Side-chain replacements in a minibinder against a Rhodohalobacter prolyl isomerase

The binder covered a mixed surface on the peptidyl-prolyl cis-trans isomerase of Rhodohalobacter sp. SW132. Strands of the target supplied an arginine, a valine and a phenylalanine, and a helical segment added a proline and a histidine. Loops contributed an isoleucine and a tryptophan, along with polar and charged side chains.

Target sequence: MPDWDRLHALGTRPHWRLETSRGVVEVRLDPLTAPFTVSSIDSLTRAGAYEGAAFHRVVRNFVVQGGDFDRRDGFGGPDYRIPTEPSTRSFERGSVGIASSGTDTEGGQFYFMHIWAPHLDGSYTRFGEVVRGMDVVDKLRIGDRVERASISVR

Starting sequence of the 94-residue helical minibinder: SELERLKERYERAWARLFSLLERTRENPKAKRHAIIAMKNKVAANDAIALIERRSANPKRLLTKKERERLLRFIKRSLKRMEKHIDKVAEYLSQ

Predicted starting complex, target first:
Amino acid sequence: MPDWDRLHALGTRPHWRLETSRGVVEVRLDPLTAPFTVSSIDSLTRAGAYEGAAFHRVVRNFVVQGGDFDRRDGFGGPDYRIPTEPSTRSFERGSVGIASSGTDTEGGQFYFMHIWAPHLDGSYTRFGEVVRGMDVVDKLRIGDRVERASISVR
Amino acid sequence: SELERLKERYERAWARLFSLLERTRENPKAKRHAIIAMKNKVAANDAIALIERRSANPKRLLTKKERERLLRFIKRSLKRMEKHIDKVAEYLSQ
Repeated sequence: MPDWDRLHALGTRPHWRLETSRGVVEVRLDPLTAPFTVSSIDSLTRAGAYEGAAFHRVVRNFVVQGGDFDRRDGFGGPDYRIPTEPSTRSFERGSVGIASSGTDTEGGQFYFMHIWAPHLDGSYTRFGEVVRGMDVVDKLRIGDRVERASISVR
Repeated sequence: SELERLKERYERAWARLFSLLERTRENPKAKRHAIIAMKNKVAANDAIALIERRSANPKRLLTKKERERLLRFIKRSLKRMEKHIDKVAEYLSQ
């Protein structure tokens, strides 16, 4: 269940700041579209779960995926799963999605879009967009890490 | 090697799809095929990456039979990708 009091405190456009081994990426989160996912990201971030988490999957000109905390090969994540939160928003370049292996299997792993990916539109959770550091996203490689993560109210 | 030839084929198919992708936004029939092409691109990429990751780990090496299955899967995925890219181009030319 989302922490509704916390979500209300975050407002409609909180920022997720990721200090990566390649530089800073700042994501504007969309709690109105994806309240379960944003609540989970916020909780995991405040718990320090993403610190040291690897970027473990890079598909050239598609996505870079990370958030494999506990350093497993793409199988790391929290003990819980969250529902898929589809919307009318397109997965444009710079969109941020939560990884899944099917409907309602989402954990803590996230991905950044390199390009628009029409096959994701309407079927997957898009919970934010990169507002700073898209050049950093383009440089991320397997083995790069999130070194620090934080949430700020805007 | 067969894997290297498939990787080259993959890159050519992707370059072609990428050059067409933005034009599909306003063409529902082309977009439908672009979606299928993208799914097959991702499937092929993941299978290539699996072969490469397992080849780099002496404790987890693929058997000959497992490697052959993945190579066949990559070939089928690329064939479907290419077919649907052709359809994208066809509908965009209408």

All structures and changes in binding described here came from computation, and none from experiment. The binder met the target through its first and second helices. Each mutant was made from the current lead, meaning the best design up to that point, and every replacement was in the binder.

Tyrosine in place of Val42 weakened the modelled interaction. The valine, in the second helix, had rested against the target's Phe62, whereas the mutant could not be placed reliably. A phenol ring may have been too bulky for a site that suited a small branched side chain.

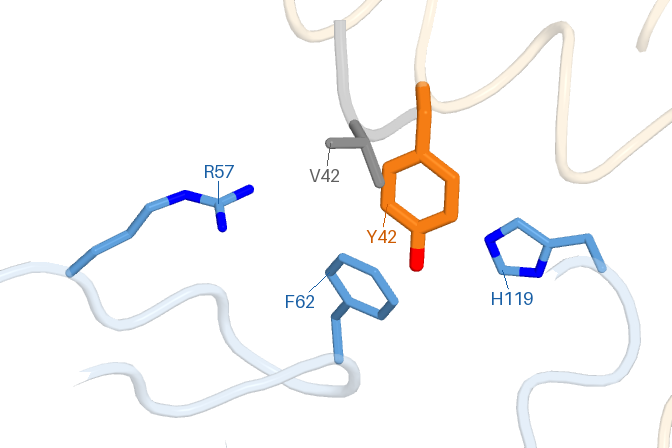
Tyrosine in place of Val42, with the old side chain in gray, the new one in orange and target residues Arg57, Phe62 and His119 in blue. These views use one predicted model apiece and draw its polar contacts as dashes; a bond that most other predictions lack is treated as absent in the text.

Phenylalanine in place of Arg25 was predicted to be damaging. This first-helix arginine had formed a salt bridge with the target's Glu92 and lain against its Trp116. The mutant's binding geometry was uncertain, but a neutral ring could not have preserved the charge pair, which may explain the decline.

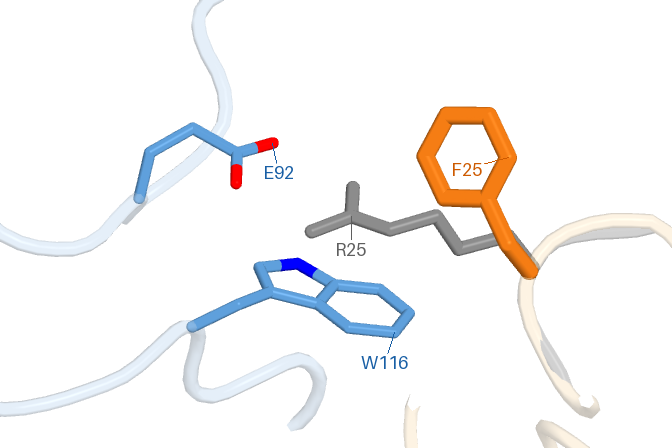
Phenylalanine in place of Arg25, overlaid on the earlier design's pose, with target Glu92 and Trp116.

A mutant with tyrosine in place of both Arg25 and Asp46 scored below the current lead. It gave up the salt bridges from Arg25 to target Glu92 and from Asp46, in the second helix, to target Arg57. No dependable arrangement emerged, and the cost could not be divided between the replacements.

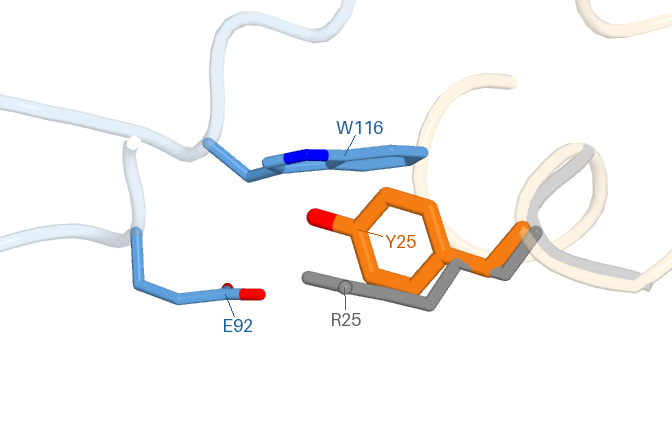
Tyrosine in place of Arg25, superimposed on the earlier design's pose, with target Glu92 and Trp116.

Valine in place of Trp14 was predicted to be tolerated, with no gain to justify keeping it. The tryptophan, in the first helix, had touched the target's Asn61 and Ile115. Its large ring appeared dispensable in this background, although the mutant's uncertain placement made that inference tentative.

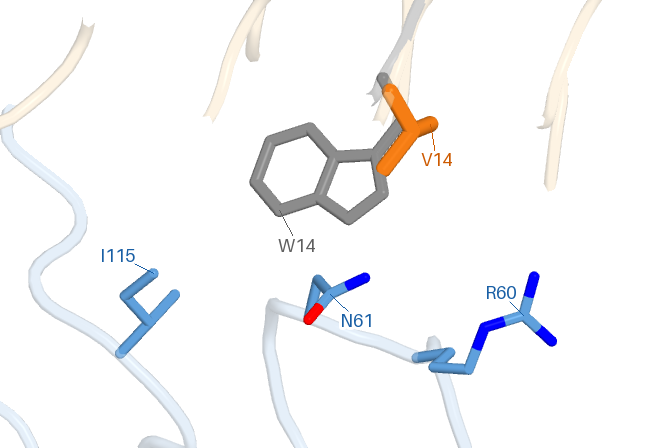
Valine in place of Trp14, with target Arg60, Asn61 and Ile115.

With tryptophan in place of Lys41, the modelled interaction stayed about as strong. The second-helix lysine had only grazed target Val59, Arg60 and Phe62. Tryptophan settled against Val59 and Phe62, and the binder's Met38 reached target Pro118, but the added packing brought no evident benefit and the replacement was dropped.

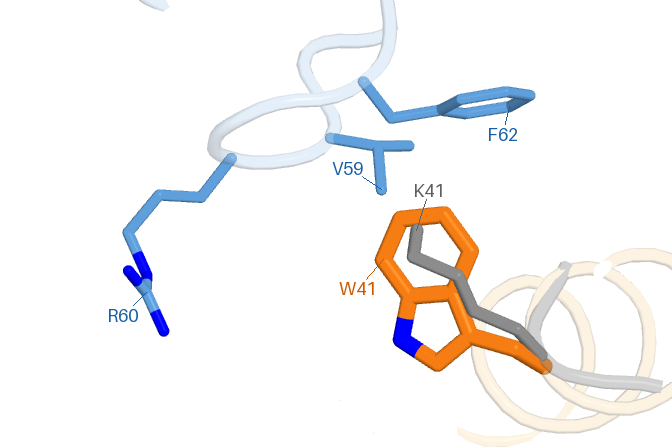
Tryptophan in place of Lys41, with target Val59, Arg60 and Phe62.

Phenylalanine in place of Glu22 scored below the current lead. The glutamate, in the first helix, had made marginal contact with the target's Trp116. Two aromatic rings can pack well together, but no trustworthy complex was obtained, and the contacts left the loss unexplained.

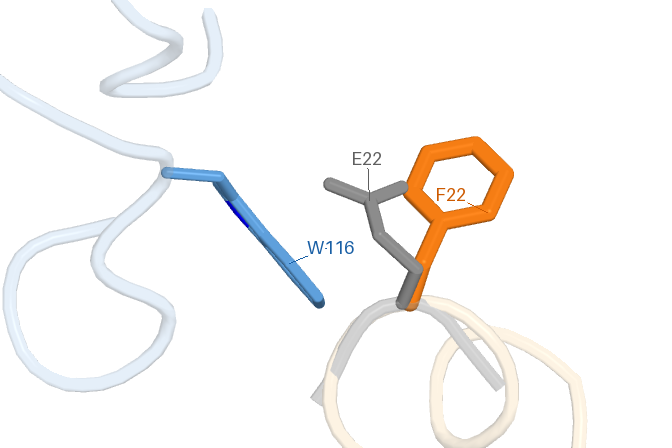
Phenylalanine in place of Glu22, with target Trp116.

Asparagine in place of Arg25 made the modelled interaction weaker and left the binder's position in doubt. Short and neutral, asparagine was poorly suited to reproduce the salt bridge to target Glu92 or the packing against target Trp116. Since aromatic and small polar residues had both fared poorly, the site probably favored arginine's charge and reach.

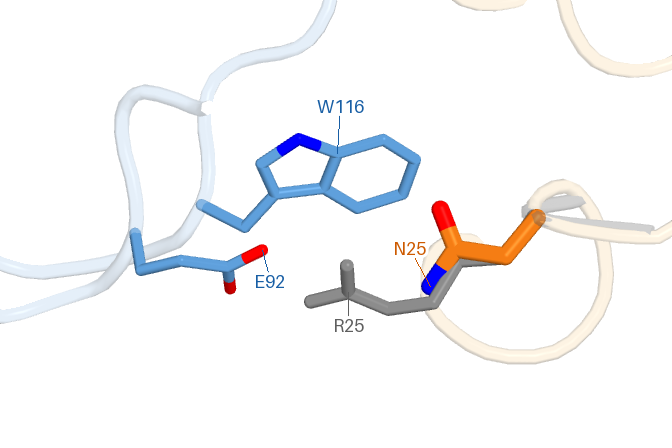
Asparagine in place of Arg25, overlaid on the earlier design's pose, with target Glu92 and Trp116.

Tyrosine in place of Glu11 was predicted to be damaging. The first-helix glutamate had only brushed the target's Arg60, and the tyrosine's contacts could not be established. Opposite charges attract without close packing, so the glutamate may have contributed more than its light contact suggested.

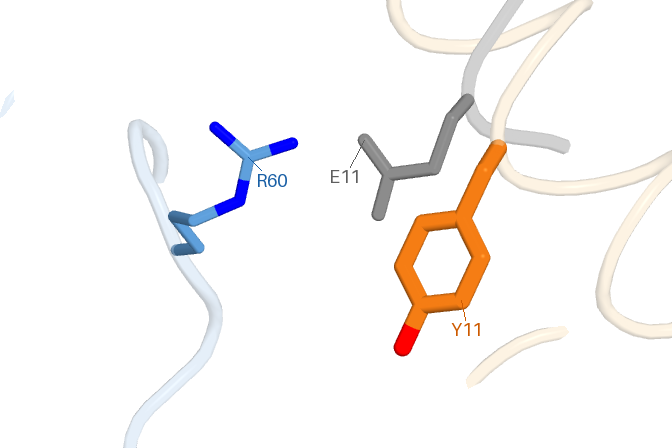
Tyrosine in place of Glu11, with target Arg60.

Arginine in place of Glu11, combined with lysine in place of Leu21, weakened the modelled interaction and gave no convincing geometry. Leu21, in the first helix, had sat against target Trp116 and Pro118. A charge on that nonpolar patch could have been responsible, as could repulsion between the binder's new Arg11 and target Arg60.

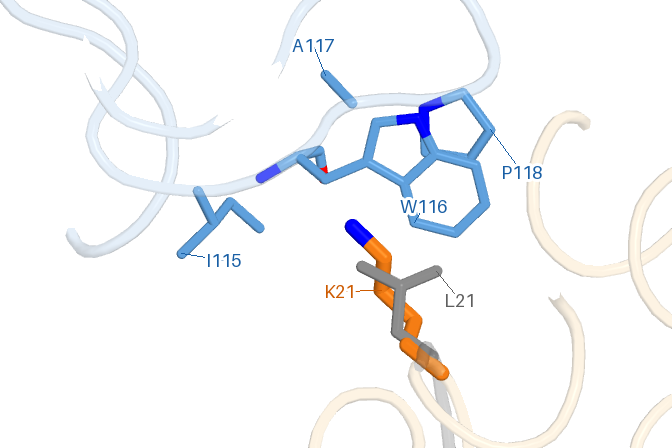
Lysine in place of Leu21, superimposed on the earlier design's pose, with target Ile115, Trp116, Ala117 and Pro118.

Lysine in place of Arg53 scored far above the starting design, and this mutant became the current lead. Neither residue at this second-helix position touched the target consistently. Elsewhere, the binder's Trp14 gained a hydrogen bond to the backbone of target Arg60 and contact with target Phe62, while the binder's Phe18 met target Asn61. The benefit therefore seemed indirect, perhaps through a shift in how the first helix was seated, though the contacts did not reveal the cause.

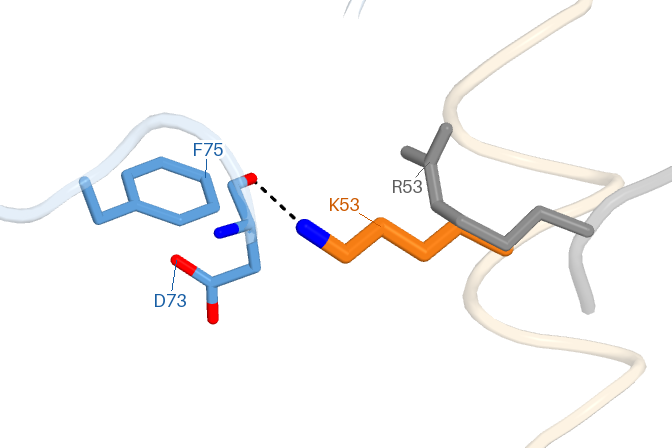
Lysine in place of Arg53, with target Asp73 and Phe75.

Lysine in place of Trp14 was predicted to be severely damaging. In the current lead, the tryptophan had hydrogen-bonded to the target's Arg60 backbone and lain against its Asn61, Phe62 and Ile115. The mutant lacked a reliable placement. Lost packing, or a positive charge near Arg60, may have been costly in this particular background.

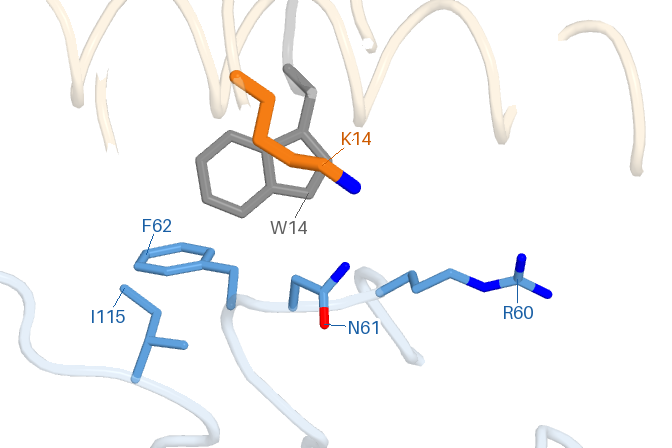
Lysine in place of Trp14, with target Arg60, Asn61, Phe62 and Ile115.

With methionine in place of Tyr10, the modelled interaction became much weaker. The first-helix tyrosine had scarcely reached target Val59, and the mutant's geometry was unresolved, so direct contacts did not account for so large a loss. The ring might have supported the binder's own structure.

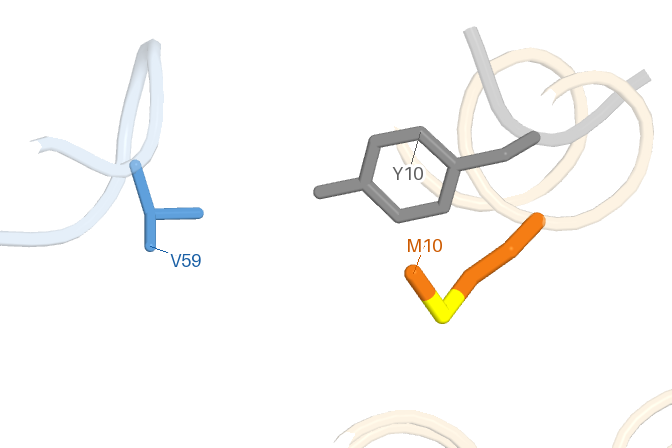
Methionine in place of Tyr10, with target Val59.

A mutant carrying arginine in place of Trp14 and glutamate in place of Lys53 scored below the current lead. Arg14 lay against target Arg60 and Asn61 and hydrogen-bonded to the latter, but brought its positive charge close to that of Arg60. Position 53 still had no lasting target contact. The binder's Leu21 reached target Ile115, and its Lys41 gained hydrogen bonds to the target backbone at Arg60 and Asn61, while its Met38 and Lys41 both lost target Phe62. Repulsion and lost packing may have outweighed the new bonds, but neither replacement could be blamed alone.

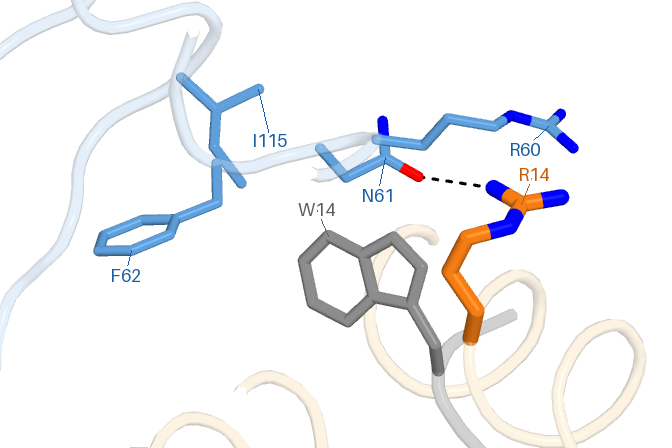
Arginine in place of Trp14, with target Arg60, Asn61, Phe62 and Ile115.

Phenylalanine in place of Lys41 was predicted to be advantageous and joined Lys53 in the current lead. Lys41 had leaned on target Phe62, whereas the ring covered both Val59 and Phe62, plausibly a better match for that nonpolar strand surface. Tryptophan had reached the same pair without benefit, so ring size or the different background probably mattered.

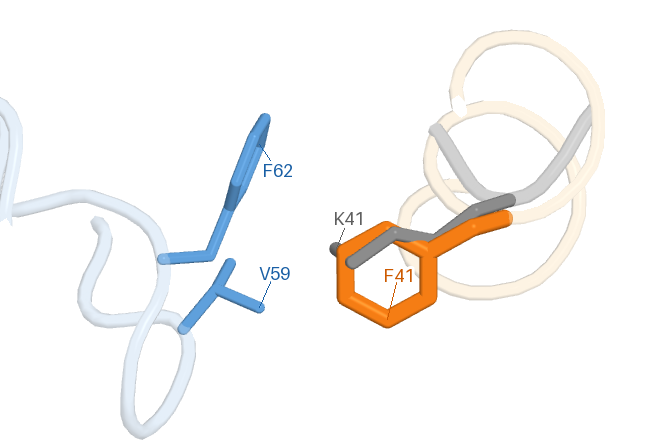
Phenylalanine in place of Lys41, with target Val59 and Phe62.

Lysine in place of Trp14, together with isoleucine in place of Leu78, strengthened the modelled interaction, and both were carried forward. Lys14 kept the hydrogen bond to the target's Arg60 backbone, but gave up the tryptophan's packing and sat near Arg60's like charge. The binder's Phe18 gained contact with target Phe62. Neither residue at position 78, in the third helix, engaged the target steadily. Because Lys14 alone had earlier been predicted to be severely damaging, Phe41, Ile78 or both may have changed what the position could accept.

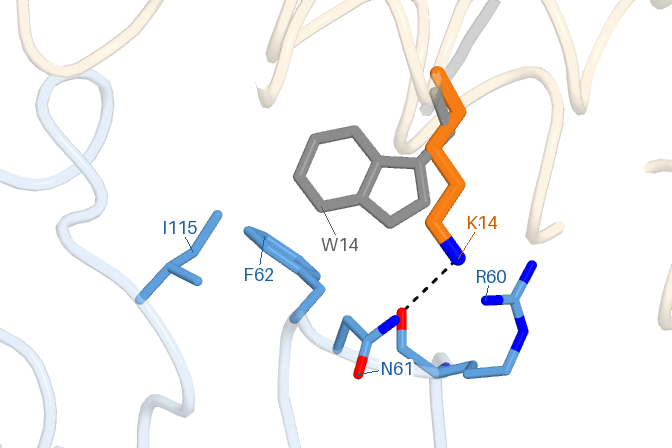
Lysine in place of Trp14, shown with target Arg60, Asn61, Phe62 and Ile115.

Tryptophan in place of Asn45 and aspartate in place of Ala89 together scored about level with the current lead and were not retained. Asn45, in the second helix, had touched target Val59, and tryptophan extended that contact to target Arg57. Position 89, in the third helix, had no persistent target contact before or after. Both replacements may have been neutral, or their effects may have cancelled.

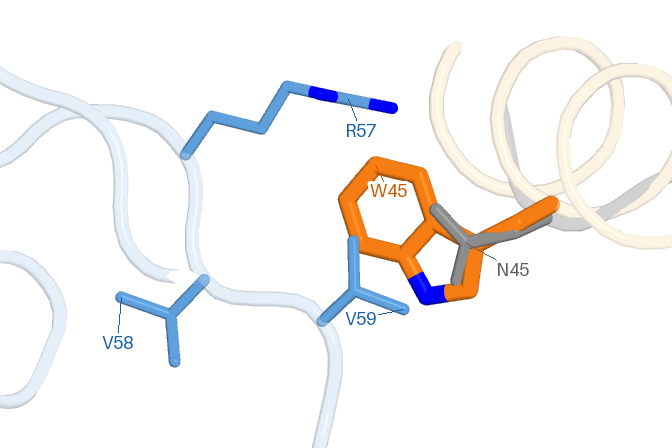
Tryptophan in place of Asn45, with target Arg57, Val58 and Val59.

The best design overall carried Lys14, Phe41, Lys53 and Ile78. It scored far above the starting design, and its interface was predicted with confidence.

Final sequence: SELERLKERYERAKARLFSLLERTRENPKAKRHAIIAMKNFVAANDAIALIEKRSANPKRLLTKKERERLLRFIKRSIKRMEKHIDKVAEYLSQ

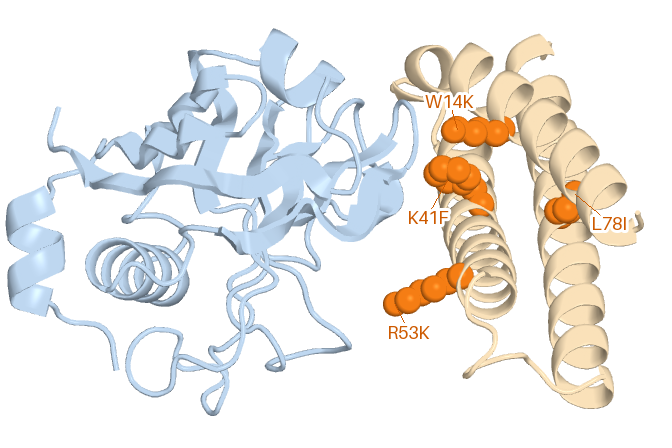
The whole final complex, with the target in pale blue, the binder in pale orange and side chains that differ from the start as orange spheres.

Taken together, the predictions favored nonpolar packing supported by complementary charges. On the target's strands, they favored phenylalanine at binder position 41, over Val59 and Phe62, and a compact valine at 42. The binder's Phe18 covered target Asn61, Phe62 and Ile115, and its aliphatic Leu21, Ile35 and Met38 between them covered target Trp116, Pro118 and His119, although none of these was varied alone. The final salt bridges called for arginine at binder position 25, facing target Glu92, and acidic residues at 11 and 46, facing target Arg60 and Arg57. Of these, Arg25 had the firmest support.

The predictions also favored keeping the binder's Tyr10 and Glu22 and choosing lysine over arginine at 53, despite little or no direct contact. Position 14 could reach the target's Arg60 backbone with tryptophan or lysine, but lysine's suitability depended on the rest of the binder. The models argued against removing the paired charges or putting tyrosine at 42 and, less certainly, against a charge at 21. Extra contact from tryptophan at 41 or 45 brought no predicted advantage in the mutants tried.